# Tuning a minibinder against ribosomal protein uS11

The starting design is a 94-residue minibinder that lays its third helix across strands and a loop of its target, the bacterial small ribosomal subunit protein uS11.

Target sequence: MAKKNKKVVTQGIAHIHSTYQNTIVSFSDLKGNVFAWSSSGAIGYKGTKKKTPYAAGLAAAAAVEKAKEFGLKEVSILVKGVGPGKSTARKQIETSGFTIKDVKDVTPTPHNGTRPPKKILKREK

Starting design: PRLSRRMRRRVRRILGQEYVDEYESATEENASEVLVEMMAHAQGYVDENDFSPRKVRRLRRLVRRYRRRMEDGEPVTVGDLRRFRDELVDVDDQ

Along helix 3, binder S32, V36 and M39 cover target V34 and W37, while binder E33, E37 and A40 meet target H15, H17 and I24. Helix 4 adds contacts with target V34 and W37, and binder E22 and E48 form salt bridges with target K80 and K50. All structures and outcomes here are predictions, with no experimental measurements behind them.

## 1. M7->L and E29->G

Binder M7 has no lasting target contact, and binder E29 only grazes target K31 and G32. Does this mutant improve predicted binding over the starting design?

No, predicted binding is on a par, and the starting design remains the running best. Neither replacement changes the contacts, so both positions probably lie too far out to matter.

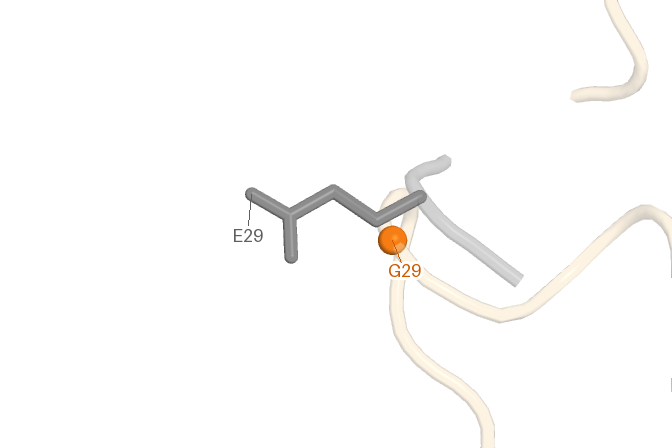
E29->G, with the old side chain gray and the new orange; target residues, blue elsewhere, are too distant to appear. In every panel, a dashed line is a polar contact in that particular model; the text counts only contacts that most of the models share.

## 2. V36->W

Binder V36, in helix 3, rests against target V34 and W37. With tryptophan here, would the binder be expected to hold on more firmly?

No, the predicted hold is far less firm. The mutant cannot be placed reliably on the target, so its contacts are unknown. A bulky indole probably cannot fit where valine does.

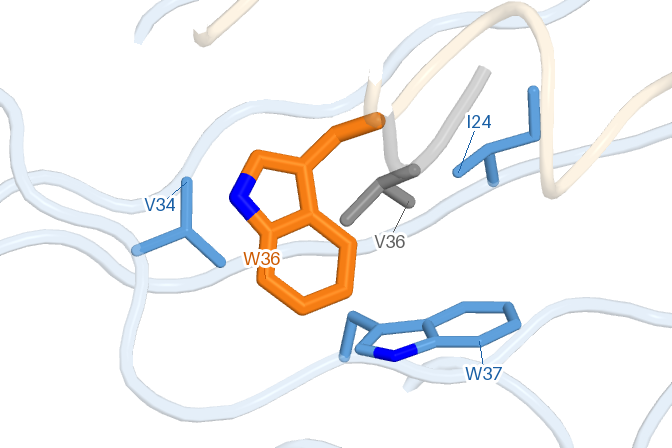
V36->W with target I24, V34 and W37.

## 3. E37->R and M70->W

Binder E37 hydrogen-bonds to target H17, and binder M70, in helix 4, leans on target V34. How do these replacements affect predicted affinity?

Predicted affinity decreases sharply, and no dependable binding arrangement emerges. Reversing the charge could disrupt the histidine contact, and tryptophan could crowd helix 4 away, but their effects cannot be separated.

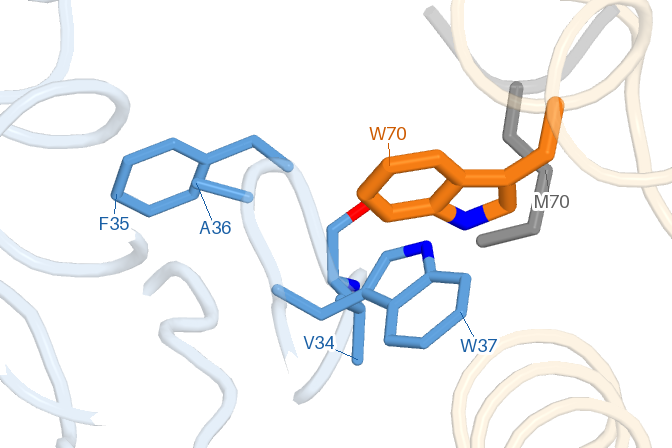
M70->W with target V34, F35, A36 and W37.

## 4. G44->L

Binder G44, in helix 3, only brushes target K50. True or false: this replacement favors predicted binding?

True, and the mutant becomes the running best. Binder L44 packs against target N22 and K50, while binder E71 gains a salt bridge with target K66. Leucine plausibly fills space that glycine left empty, and it also suits a helix better.

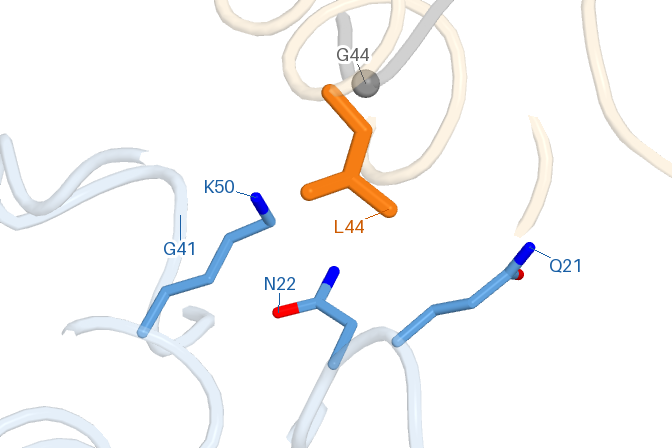
G44->L with target Q21, N22, G41 and K50.

## 5. R67->I

Binder R67, in helix 4, lies against target W37 and hydrogen-bonds to its backbone, but sits near the like charge of target K66. Does isoleucine make the modelled binder stickier?

No, it is predicted to be less sticky. Isoleucine still touches target W37, but both the hydrogen bond and the charge repulsion disappear. Arginine's reach or polar tip apparently outweighs its awkward charge.

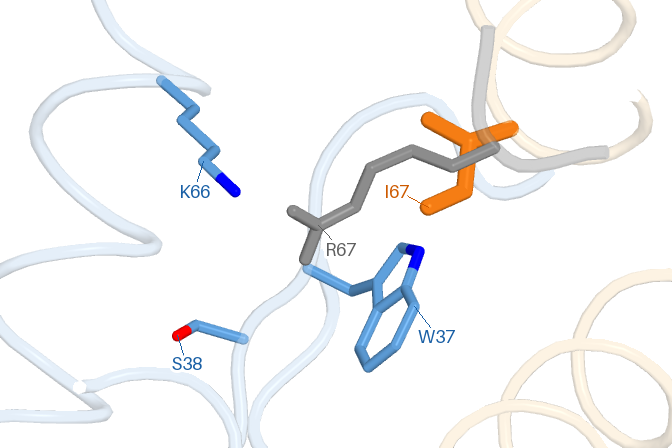
R67->I with target W37, S38 and K66.

## 6. S32->G

Binder S32, in helix 3, contacts target N33 and V34 and hydrogen-bonds to the latter's backbone. Up, down or flat: predicted binding after this replacement?

Down. Glycine loses the bond and scarcely reaches target V34. Serine's hydroxyl likely pins the helix to this target loop.

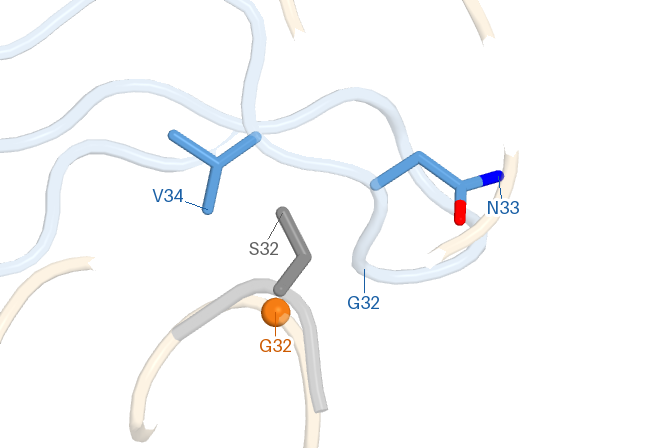
S32->G with target G32, N33 and V34.

## 7. Y19->I and E33->L

Binder Y19, in helix 2, skims target H17 and T19, while binder E33 rests on target H15. Does predicted binding improve over the running best?

Yes, it improves greatly, and both replacements carry forward. Binder I19 makes no consistent contact, whereas binder L33 spans target H15 and V34. Exchanging a charge for a hydrophobic side chain beside valine is a plausible cause, though this mutant isolates neither replacement.

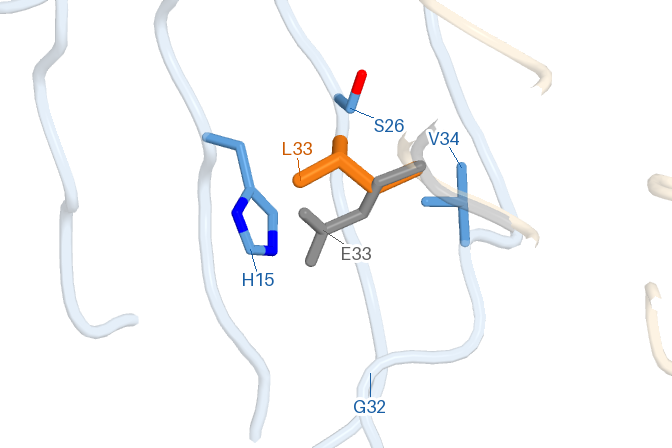
E33->L with target H15, S26, G32 and V34.

## 8. E71->D

Binder E71, in helix 4, forms a salt bridge with target K66. Would the shorter aspartate give a firmer predicted hold?

No, about as firm as before, so E71 stays. Aspartate loses the bridge and just grazes target W37, and binder R67 loses its hydrogen bond. Meanwhile binder E18, E22 and E37 gain packing against target T19, H17 and I24, respectively. Either these gains compensate or the lost polar contacts are worth little.

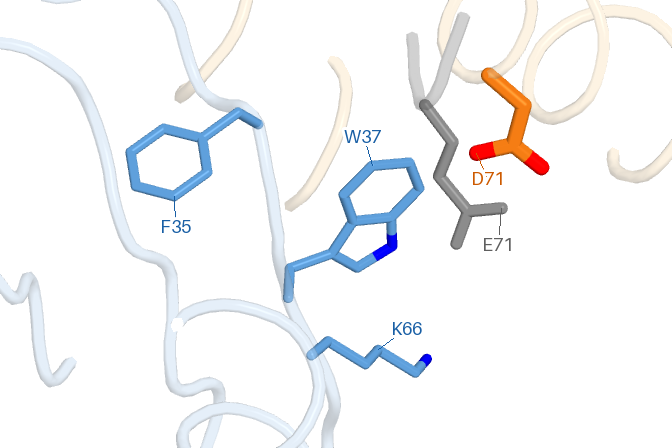
E71->D with target F35, W37 and K66.

## 9. S32->V

Binder S32 still touches target N33 and V34 and bonds to the loop's backbone. What does valine do to computed affinity?

Computed affinity decreases greatly. Valine touches target V34 but has no hydroxyl for the bond. Despite some packing gained elsewhere, binder L33 loses target V34 and binder E71 loses its salt bridge. The branched side chain may wedge the helix away from the loop.

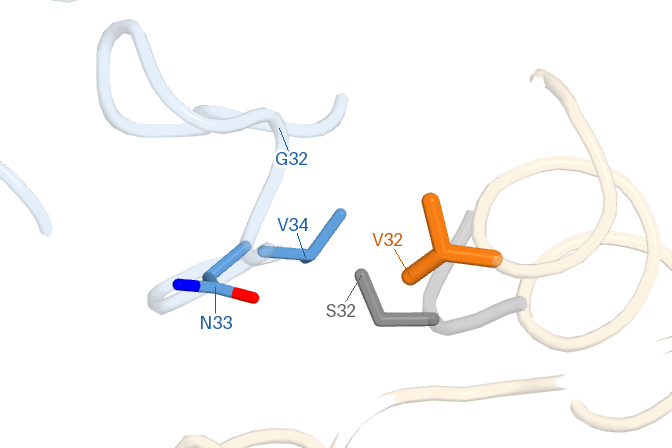
S32->V with target G32, N33 and V34.

## 10. H41->S and M70->I

Binder H41, in helix 3, lightly touches target Q21 and I24, and binder M70 sits against target V34. True or false: this pair favors predicted binding relative to the running best?

True, and both are kept. Binder S41 only skims target N22 and I24, while binder I70 settles against target W37. Helix 2 gains packing on target H17, T19 and K80, although a few contacts lapse, including binder E48's bridge to target K50. Less bulk at 41, a better fit at 70, or both may let the binder seat more snugly.

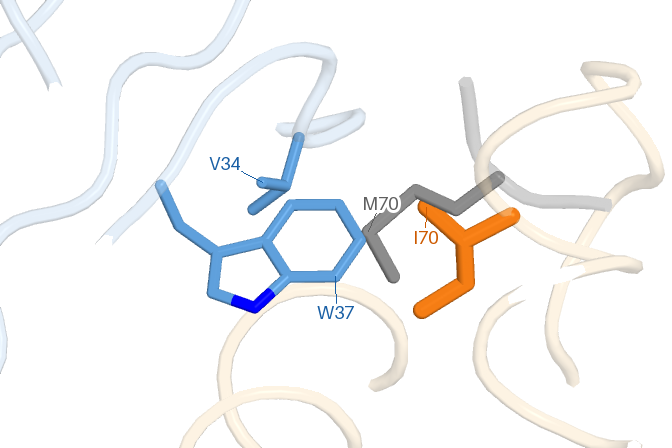
M70->I with target V34 and W37.

## 11. L33->H

Binder L33 nestles against target H15 and V34. Is the histidine mutant predicted to be stickier?

No, less sticky. Histidine keeps target H15 but loses V34, and helix 2 sheds packing. New salt bridges to target K46 and K80 do not make up the difference. A polar ring probably suits this partly hydrophobic spot less well than leucine.

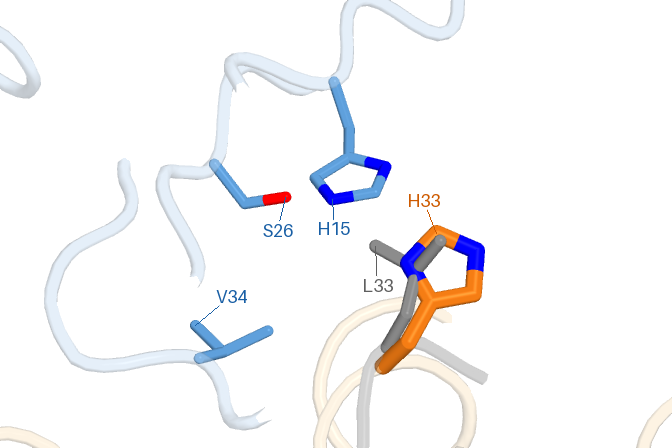
L33->H with target H15, S26 and V34.

## 12. L33->M

Methionine is another hydrophobic option for binder L33's place against target H15 and V34. Does predicted binding go up, down or flat?

Down, by a wide margin. Methionine keeps both partners, though binder E22 loses target H17 and binder L44 loses target N22. The contacts hardly explain so large a drop; leucine's particular shape may matter.

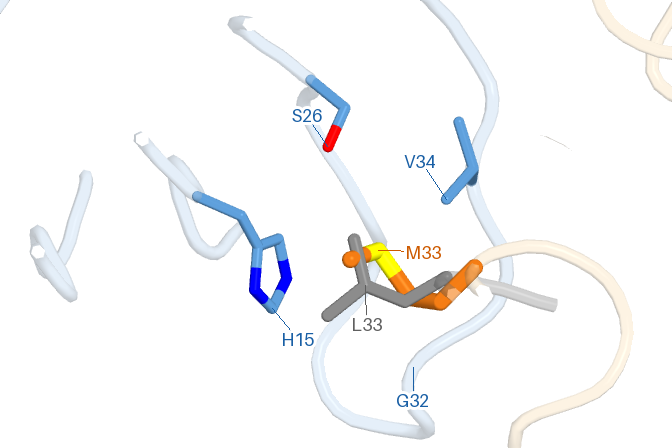
L33->M with target H15, S26, G32 and V34.

## 13. I19->Y and L33->V

Binder I19 now grazes target H17 and I24, while binder L33 contacts target H15 and V34. Compared with the running best, does modelled binding improve?

No, it declines steeply. Yet tyrosine packs against target H17, T19 and I24, and valine retains both of leucine's partners, so the contacts offer no clear explanation. Valine may be too short, or tyrosine too bulky.

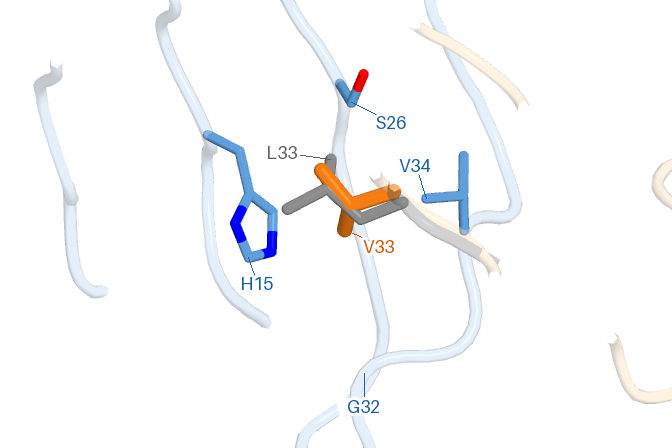
L33->V with target H15, S26, G32 and V34.

## 14. S32->M and L44->Q

Binder S32 touches target N33 and bonds to the backbone of target V34; binder L44 lies against target Q21, N22 and K50. Would this mutant be expected to grip more firmly?

No, less firmly. Methionine contacts target N33 and V34 without the bond. Glutamine hydrogen-bonds to target N22 and the backbone of target Q21, but gives up target K50. Either replacement could be responsible, and the new bonds may merely substitute for bonds to water.

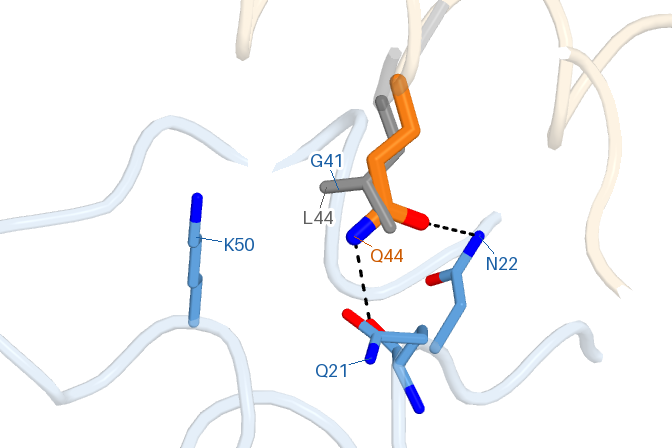
L44->Q with target Q21, N22, G41 and K50.

## 15. E37->I and S41->T

Binder E37 packs against target H17 and I24 and hydrogen-bonds to the histidine; binder S41 brushes target N22 and I24. What is the effect on predicted affinity?

Predicted affinity decreases. Isoleucine retains only the packing with target H17, threonine hardly reaches target I24, and binder I70 shifts from target W37 to V34. The lost hydrogen bond is a reasonable suspect, though threonine may contribute.

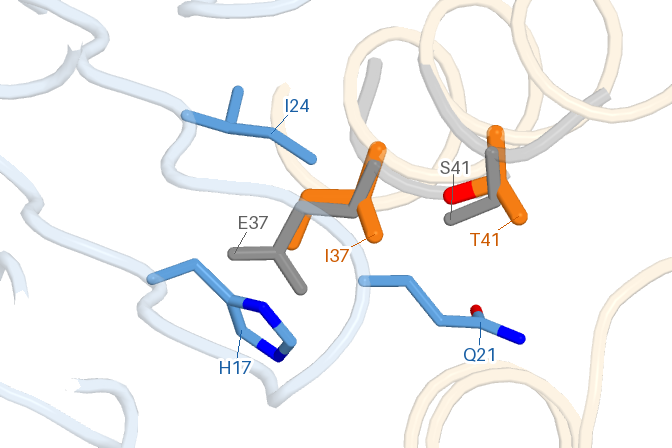
E37->I and S41->T with target H17, Q21 and I24.

## 16. E18->R and I70->P

Binder E18, in helix 2, rests on target T19, and binder I70 on target W37. True or false: these replacements favor computed binding?

False; they are predicted to disfavor it. Arginine merely skims target H17 and T19, and proline makes no lasting contact. Binder E22 and E37 also lose packing, although binder R67 regains its hydrogen bond. Proline may distort helix 4, and the charge reversal may unsettle helix 2.

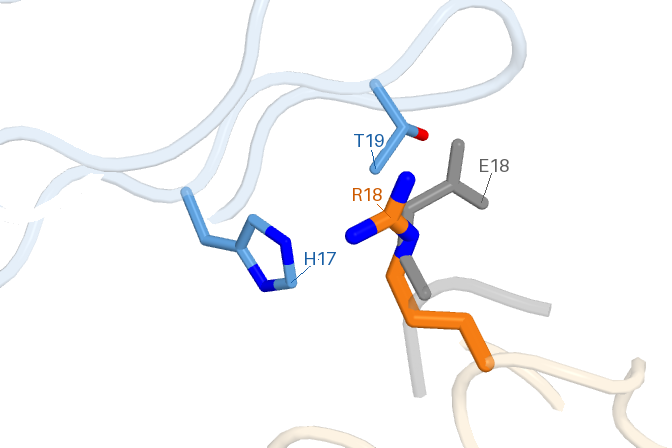
E18->R with target H17 and T19.

## 17. L33->S

Binder L33 fills the space beside target H15 and V34. Does serine make the modelled binder stickier?

No, it is predicted to be far less sticky. Serine makes only glancing contact with target H15, S26, G32 and V34. It is probably too small and polar to stand in for leucine.

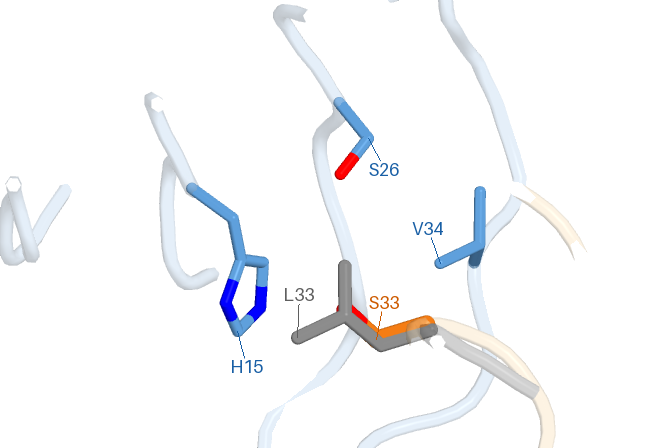
L33->S with target H15, S26 and V34.

## What this target wants from a binder

The best design overall is mutant 10, which carries Y19->I, E33->L, H41->S, G44->L and M70->I. It is predicted to bind far better than the start, through a confidently modelled interface.

Final design: PRLSRRMRRRVRRILGQEIVDEYESATEENASLVLVEMMASAQLYVDENDFSPRKVRRLRRLVRRYRRRIEDGEPVTVGDLRRFRDELVDVDDQ

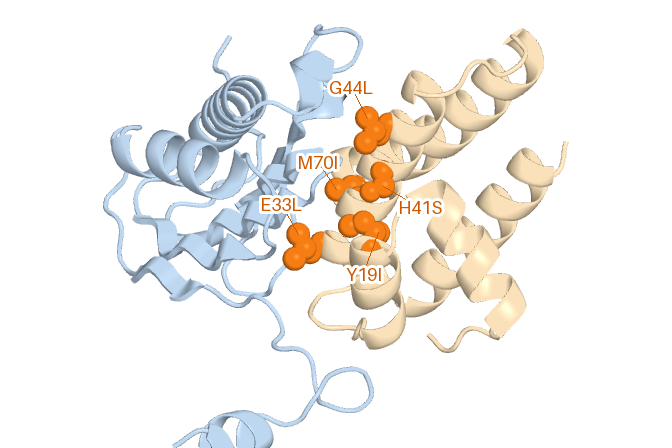
The final complex, with the target pale blue, the binder pale orange and side chains that differ from the start as orange spheres.

The predictions favor closely fitted hydrophobic side chains along binder helix 3: leucine at 33 against target H15 and V34, valine at 36 against target V34 and W37, and leucine at 44 against target Q21, N22 and K50. Binder M39, R67 and I70 gather around target W37, with arginine preferred to isoleucine at 67. Binder I19, S41 and I70 arrive in pairs of replacements, so their individual value is uncertain.

The predictions also favor two polar anchors: serine at binder 32, bonded to the backbone of target V34, and probably glutamate at binder 37, bonded to target H17. Binder E22 and E48 pair with target K80 and K51, but neither is tested directly.

On the binder, the predictions argue against tryptophan at 36, losing the hydroxyl at 32, and exchanging leucine at 33 for histidine, serine or even methionine. Mutants that turn interface glutamates into arginines, alongside tryptophan or proline at 70, also fare poorly. Fit appears to count for more than added bulk or extra contacts.